Biochemist: The target is DNA polymerase subunit beta from Candidatus Desantisbacteria, possibly just one domain of it: MKDISIIKNENILEIVLEVAKKLENIFKNRLKNVILYGSYARGNYNKESDIDVMALVDISNEELSKYYGIVVDAIFDLEIEHGIIISVIKKNYQDYNKYLNILPFYKNVYNEGINIYGRN

The starting minibinder is: SRRRRKIAEQIKENVEVIVRERLKGLEEEEVIEQFKILFSLYEHSEAELLYDAIVEELEENKELLPDVDVEEIIEAVEEILEEIKEEQ

Modelled complex:
């Protein structure tokens, strides 16, 4: 997975670091990674592009459903401040790593993604 | 919504791989177990999108699964969805 140092757009770097901080405040030590993926990670974004983020968390996918509202509320402030849509999806850390080489979506996130938080 | 469509496309990619490549040679009970595992990889709020993608892919690719009753599999997948919805 690519390192955060590859991000040259200072505004995007600021936004994704703030997203990671919001997620760290919610999940604490259970937050394992924050990954930027999609058009901003590929470098082919435009003014209409969403910032796509995956949070890998040491919480089961069933239990993660309970965090939807808290995450949306925390991210909404950043969306308003920066005038950009930020899409955050949450996945169990162990399941992501188990199916990383099997499921195309997880494989794509790994190959194109930029690690913002946690061990790379 | 835009976010929902993006998630639906991501789900569709995973479902296509499962149905087209991973179910060959499995018995009905084994097929149902693969879908139970797949549902466990998603949040409950994503379960309807997953169900829709599974049904669509199974119906479009029945010929890949000649040894199983696809309609019975679809019924079992619907029961998985209903159980998830009852837990919410």
């Amino acid at each position: 997975m690519k390192d955060i140092s590859i991000i040259k757009n200072e505004n995007i770097l600021e936004i994704v670091l703030e997203v990671a901080k919001k997620l760290e405040n919610i999940f604490k030590n259970r937050l394992k990674n924050v990954i930027l993926y999609g058009s901003y990670a590929r470098g082919n974004y435009n003014k209409e592009s969403d910032i796509d983020v995956m949070a890998l968390v040491d919480i089961s996918n069933e239990e993660l459903s309970k965090y939807y509202g808290i995450v949306v509320d925390a991210i909404f402030d950043l969306e308003i401040e920066h005038g950009i849509i930020i899409s955050v999806i949450k996945k169990n850390y162990q399941d992501y790593n188990k199916y990383l080489n099997i499921l195309p979506f997880y494989k794509n996130v790994y190959n194109e993604g930029i690690n913002i938080y946690g061990r790379n | 919504s835009r976010r929902r469509r993006k998630i639906a496309e991501q789900i569709k990619e995973n479902v296509e791989v499962i149905v087209r490549e991973r179910l060959k040679g499995l018995e009905e009970e084994e097929v149902i177990e693969q879908f139970k595992i797949l549902f466990s990889l998603y949040e409950h709020s994503e379960a309807e999108l997953l169900y829709d993608a599974i049904v669509e892919e199974l119906e479009e690719n029945k010929e890949l699964l000649p040894d199983v009753d696809v309609e019975e599999i679809i019924e079992a997948v619907e029961e998985i969805l209903e159980e998830i919805k009852e837990e919410q």

Structural biologist: All the structures and binding effects we discuss are computed predictions, and none is an experimental finding.

Biochemist: How would you categorise S to N at position 45 of the binder?

Structural biologist: Affinity-enhancing, by prediction, so this becomes the parent sequence. In helix 3, S45 only grazes the target's S65, while N45 also brushes Y68. The longer amide may fill that edge better, though such light contacts explain little.

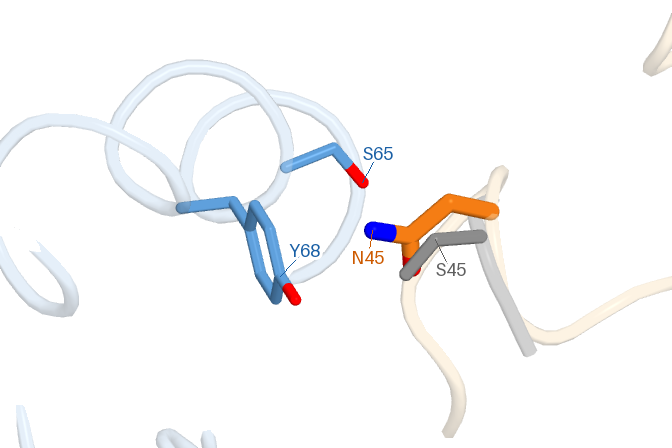
S to N at position 45 beside target S65 and Y68, with the old side chain gray, the new one orange and target residues blue. Dashes in these pictures mark polar contacts in a single prediction; some don't hold up in repeat predictions, and the text doesn't count them.

Biochemist: With R to V at position 22, I to V at 37 and L to A at 41, does binding go down?

Structural biologist: Yes, predicted binding falls sharply, and no reliable bound arrangement emerges. In the parent, R22 rests against the target's I102, while I37 and L41 in helix 2 cover its Y99, with L41 also meeting D95. All three replacements are smaller, so lost packing is plausible, but I can't single one out.

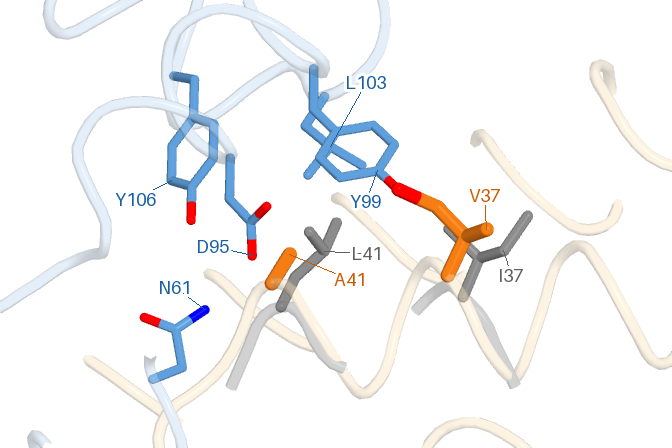
L to A at position 41 and I to V at 37, with target N61, D95, Y99, L103 and Y106.

Biochemist: Which label fits I to V at position 37 with E to L at 43?

Structural biologist: Strongly detrimental in the model, which cannot place the binder with confidence. The parent's loop residue E43 lies against target L64 and S65 and forms a salt bridge with K90. Leucine cannot pair with that charge, and valine offers target Y99 less surface. Either could matter.

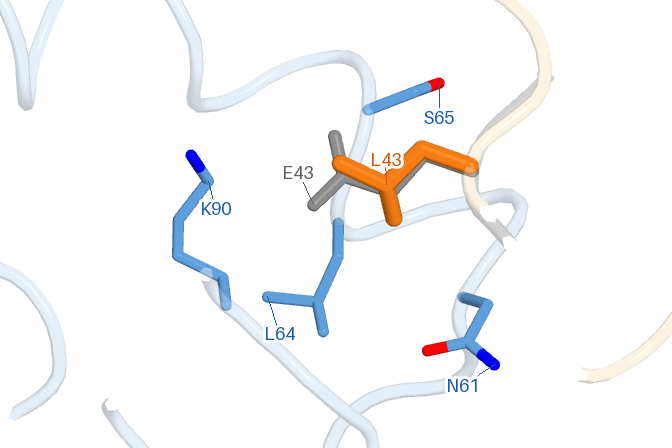
E to L at position 43, with target N61, L64, S65 and K90.

Biochemist: What is your verdict on V to W at position 17, H to T at 44 and E to A at 46?

Structural biologist: Very unfavourable; predicted binding drops and the docking is uncertain. The parent's V17 sits against target P104, where tryptophan may be too bulky. In helix 3, threonine removes the H44 ring that lies on target E62, and alanine cannot keep the E46 salt bridge to target K91. Their effects can't be separated.

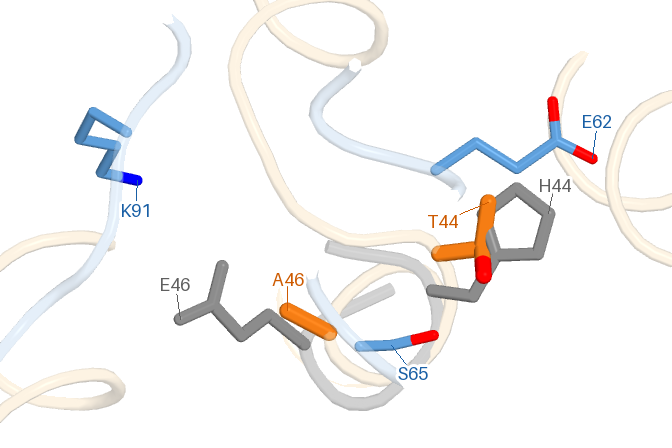
H to T at position 44 and E to A at 46, with target E62, S65 and K91.

Biochemist: If the parent sequence acquires V to H at position 17 and E to K at 72, which way does binding move?

Structural biologist: Upward, the model suggests, and both changes carry forward. H17 in helix 1 keeps valine's contact with target P104 and adds a hydrogen bond to the backbone of I102, which valine's side chain cannot make. Meanwhile the binder's R3 loses some packing on target Y68 but escapes the like charge of K90. Position 72 has no steady contact either way, so histidine is the likelier contributor, though it isn't isolated.

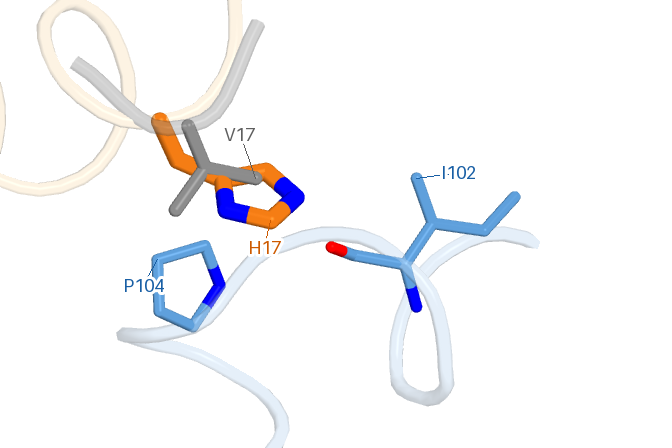
V to H at position 17, with target I102 and P104.

Biochemist: Does R to M at position 3 with S to H at 40 help or hurt?

Structural biologist: It hurts predicted binding. R3 only skims target Y68, V72 and V88, whereas M3 settles against S87 and V88. H40 keeps serine's backbone hydrogen bond to target N61 and adds a bond to D95. These look like gains, so the contacts don't explain the decline.

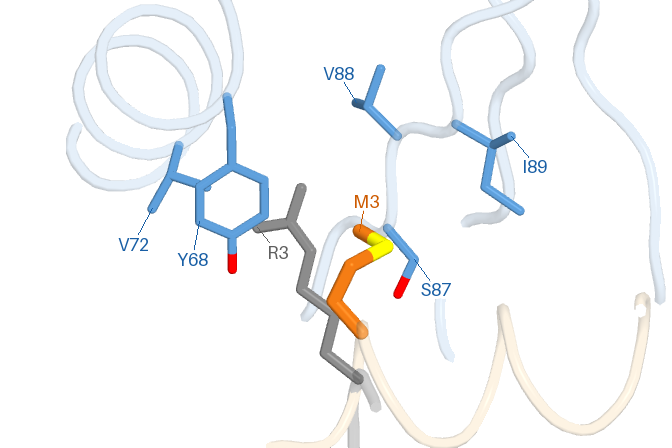
R to M at position 3, with target Y68, V72, S87, V88 and I89.

Biochemist: How would you categorise R to N at position 2, L to T at 41 and N to S at 45?

Structural biologist: Strongly affinity-reducing, by prediction, with no dependable complex. The parent's R2 forms a salt bridge with target D50, hydrogen-bonds to the E48 backbone and touches I85. Asparagine lacks its charge and reach. Threonine is shorter and more polar than the leucine covering target Y99, and S45 undoes an earlier gain. All three may contribute.

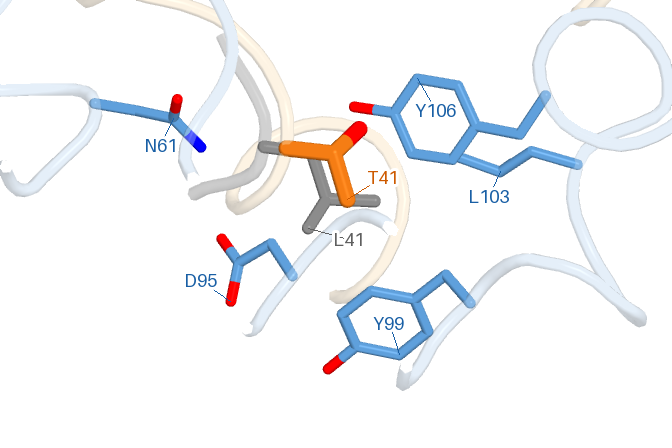
L to T at position 41, with target N61, D95, Y99, L103 and Y106.

Biochemist: After R to E at position 5 and Q to H at 10, does binding go down?

Structural biologist: No, it is predicted to stay about level, and the parent stays. Neither residue at position 5 engages the target steadily. H10 keeps glutamine's packing on target F105 but loses its hydrogen bond to Y37, while the binder's I7 gains contact with target I89. That bond may be dispensable, or its loss offset.

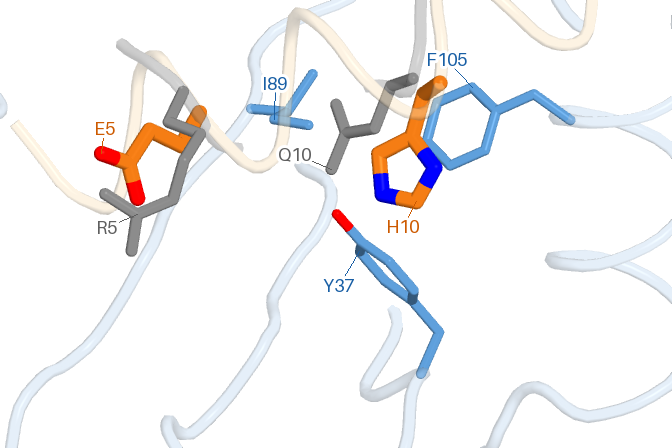
Q to H at position 10 and R to E at 5, with target Y37, I89 and F105.

Biochemist: Which label fits N to D at position 14?

Structural biologist: Beneficial in the model, and it joins the parent sequence. Both residues sit in helix 1 against target L103 and hydrogen-bond to the F105 backbone. Elsewhere, the binder's E43 loses its packing on target L64. A carboxylate may accept a backbone hydrogen bond more strongly than an amide does, but the contacts alone don't show why this improves.

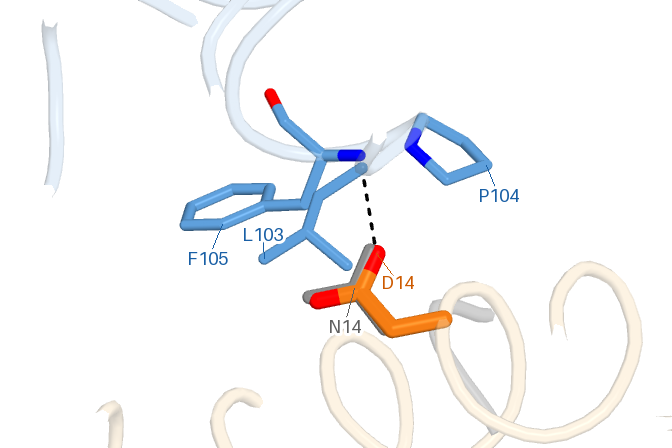
N to D at position 14, with target L103, P104 and F105.

Biochemist: What is your verdict on I to V at position 37 with L to K at 41?

Structural biologist: Very unfavourable; expected binding falls steeply, with no trustworthy placement. Lysine might seem to suit target D95, but it puts a charge where leucine covers the Y99 ring. Alanine, threonine and lysine at 41 all appear in much poorer designs, suggesting a need for hydrophobic bulk. Each comes with other changes, though, and valine at 37 is a recurring suspect too.

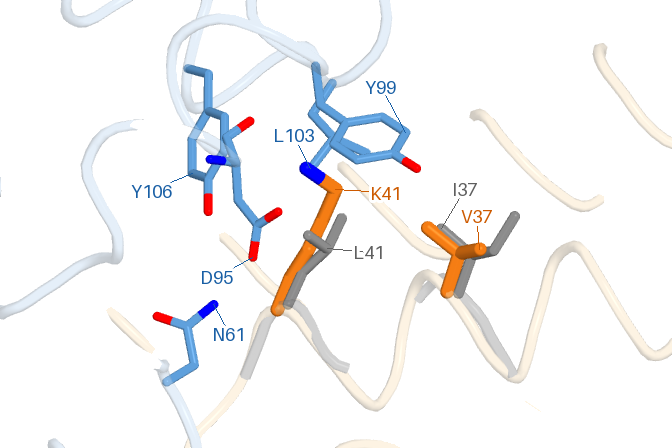
L to K at position 41 and I to V at 37, laid onto the parent's pose, with target N61, D95, Y99, L103 and Y106.

Biochemist: Suppose the parent takes E to H at position 13, I to L at 37 and E to I at 43. Where does binding go?

Structural biologist: Downward, according to the prediction. H13 still touches target P104 but drops glutamate's hydrogen bond to N108. L37 keeps the contact with target Y99. I43 lies against target L64 and S65 but gives up the K90 salt bridge. The binder's H44 and N45 gain some packing, which apparently doesn't make up for the lost polar contacts.

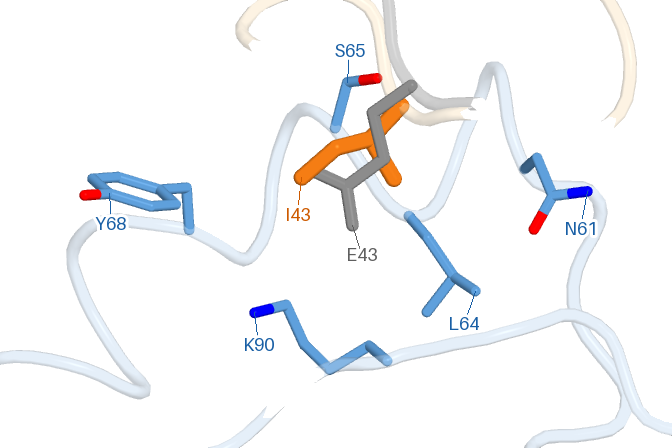
E to I at position 43, with target N61, L64, S65, Y68 and K90.

Biochemist: Does R to Q at position 22 with E to S at 46 help or hurt?

Structural biologist: It hurts badly in the prediction, leaving the binding mode unresolved. Glutamine offers less surface than arginine to lay against target I102. Serine removes an acid near target K91, although E46 hardly reaches it in this parent. Those modest contacts don't readily explain so large a fall.

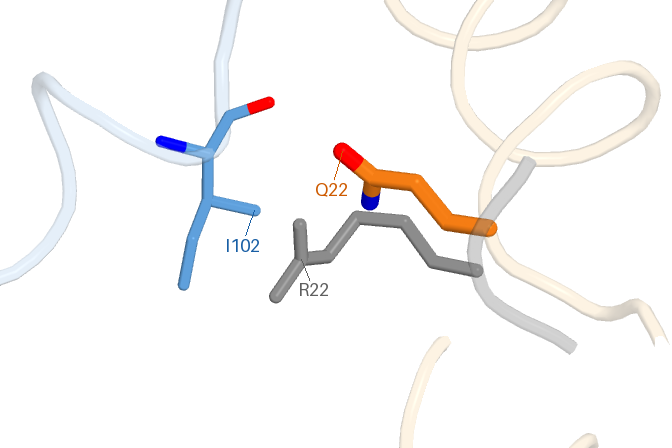
R to Q at position 22, with target I102.

Biochemist: How would you categorise Q to L at position 10, R to Y at 22 and E to P at 27?

Structural biologist: Affinity-enhancing, by prediction, and all three carry forward. L10 gives up the hydrogen bond to target Y37 but stays on F105, and Y22 takes over arginine's contact with I102. Leucine and an aromatic ring plausibly suit those hydrophobic partners. Position 27, in a loop, has no steady contact before or after. The binder's R3 gains a hydrogen bond to target S87, and H44 gains packing on S65, while I37 leaves target Y99. The credit belongs to the set.

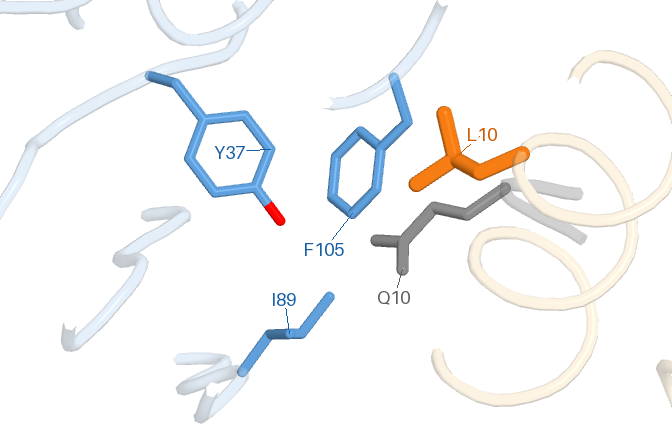
Q to L at position 10, with target Y37, I89 and F105.

Biochemist: With I to M at position 7, K to L at 12 and H to D at 44, does binding go down?

Structural biologist: Yes, predicted binding drops a long way. H44 lies against target E62 and S65 and bonds to S65 through its backbone, but D44 holds no steady contact. M7 loses isoleucine's faint touch on target I89, and position 12 stays unengaged. The binder's R3 and D14 also lose contacts while I37 and L41 gain some, suggesting the whole binder shifts.

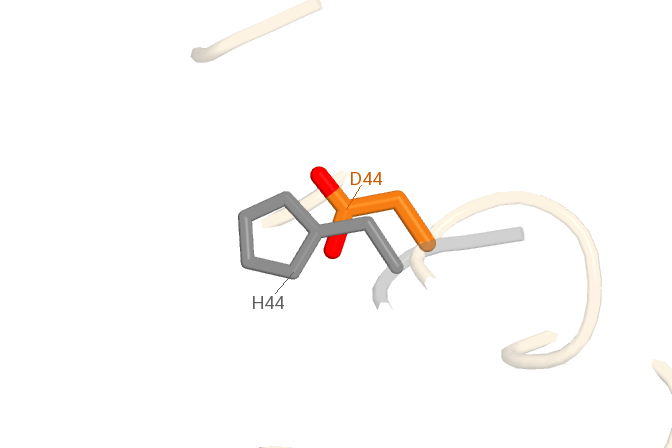
H to D at position 44, with the old binder laid onto the new pose and no target residue close enough to draw.

Biochemist: Which label fits H to D at position 44 with I to V at 73?

Structural biologist: Roughly neutral in the model, so the parent stays. D44 keeps the backbone hydrogen bond to target S65, though it trades histidine's packing for a like charge near E62, and the binder's R3 loses its hydrogen bonds. Position 73 has no steady contact in either form. Aspartate is tolerated here, so it probably doesn't explain the previous fall by itself.

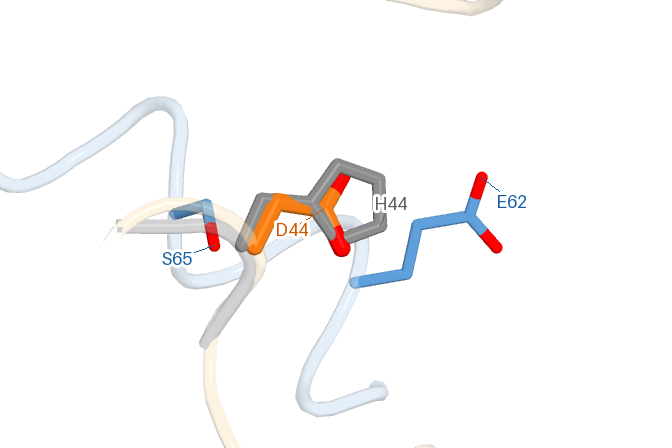
H to D at position 44, with target E62 and S65.

Biochemist: What is your verdict on L to R at position 10, H to P at 44 and N to H at 45?

Structural biologist: Unfavourable; predicted binding goes down. R10 keeps target F105 and adds a hydrogen bond to Y37 and a salt bridge with D52, and H45 rests more fully on target Y68. But P44 loses histidine's contact with target E62 and its backbone bond to S65. Proline has no backbone NH and may distort the start of helix 3, perhaps outweighing those gains.

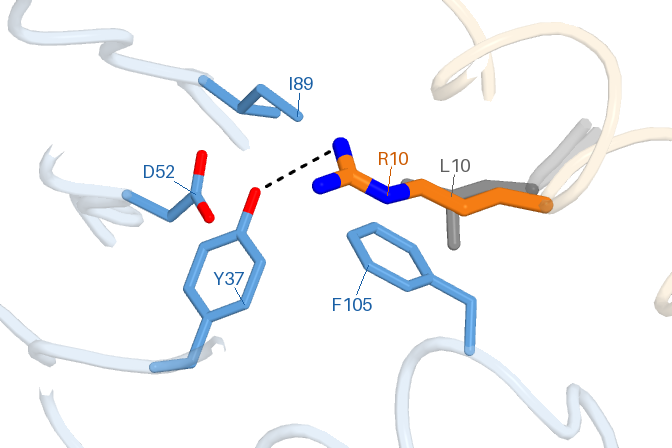
L to R at position 10, with target Y37, D52, I89 and F105.

Biochemist: Which design is best overall?

Structural biologist: The one carrying L10, D14, H17, Y22, P27, N45 and K72. It is predicted to bind far better than the start, with a confidently modelled interface: SRRRRKIAELIKEDVEHIVREYLKGLPEEEVIEQFKILFSLYEHNEAELLYDAIVEELEENKELLPDVDVEKIIEAVEEILEEIKEEQ

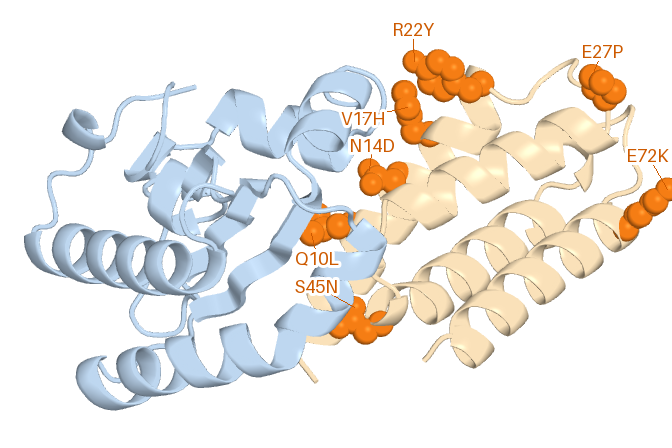
The whole final complex, with the target pale blue, the binder pale orange and side chains that differ from the start as orange spheres.

Biochemist: What does this target want from a binder?

Structural biologist: The predictions favour a first helix with basic R2 and K6 facing the target's acidic D50 and D52, and R3 bonding to its S87 and V88. Further along, they favour hydrophobic or ring side chains at binder positions 10, 17, 18 and 22, covering the target's I102 to F105, with aspartate at 14 bonding to that stretch's backbone.

They also favour leucine at binder position 41 against target Y99, acids at 43 and 46 for target K90 and K91, and asparagine over serine at 45. Position 44 can take histidine or aspartate, and its backbone bond to target S65 seems worth preserving.

The predictions argue against smaller or charged residues at 41, valine at 37, hydrophobic replacements at 43, shorter side chains at 2 or 22, and proline at 44. Those warnings all come from combined changes, so each is provisional.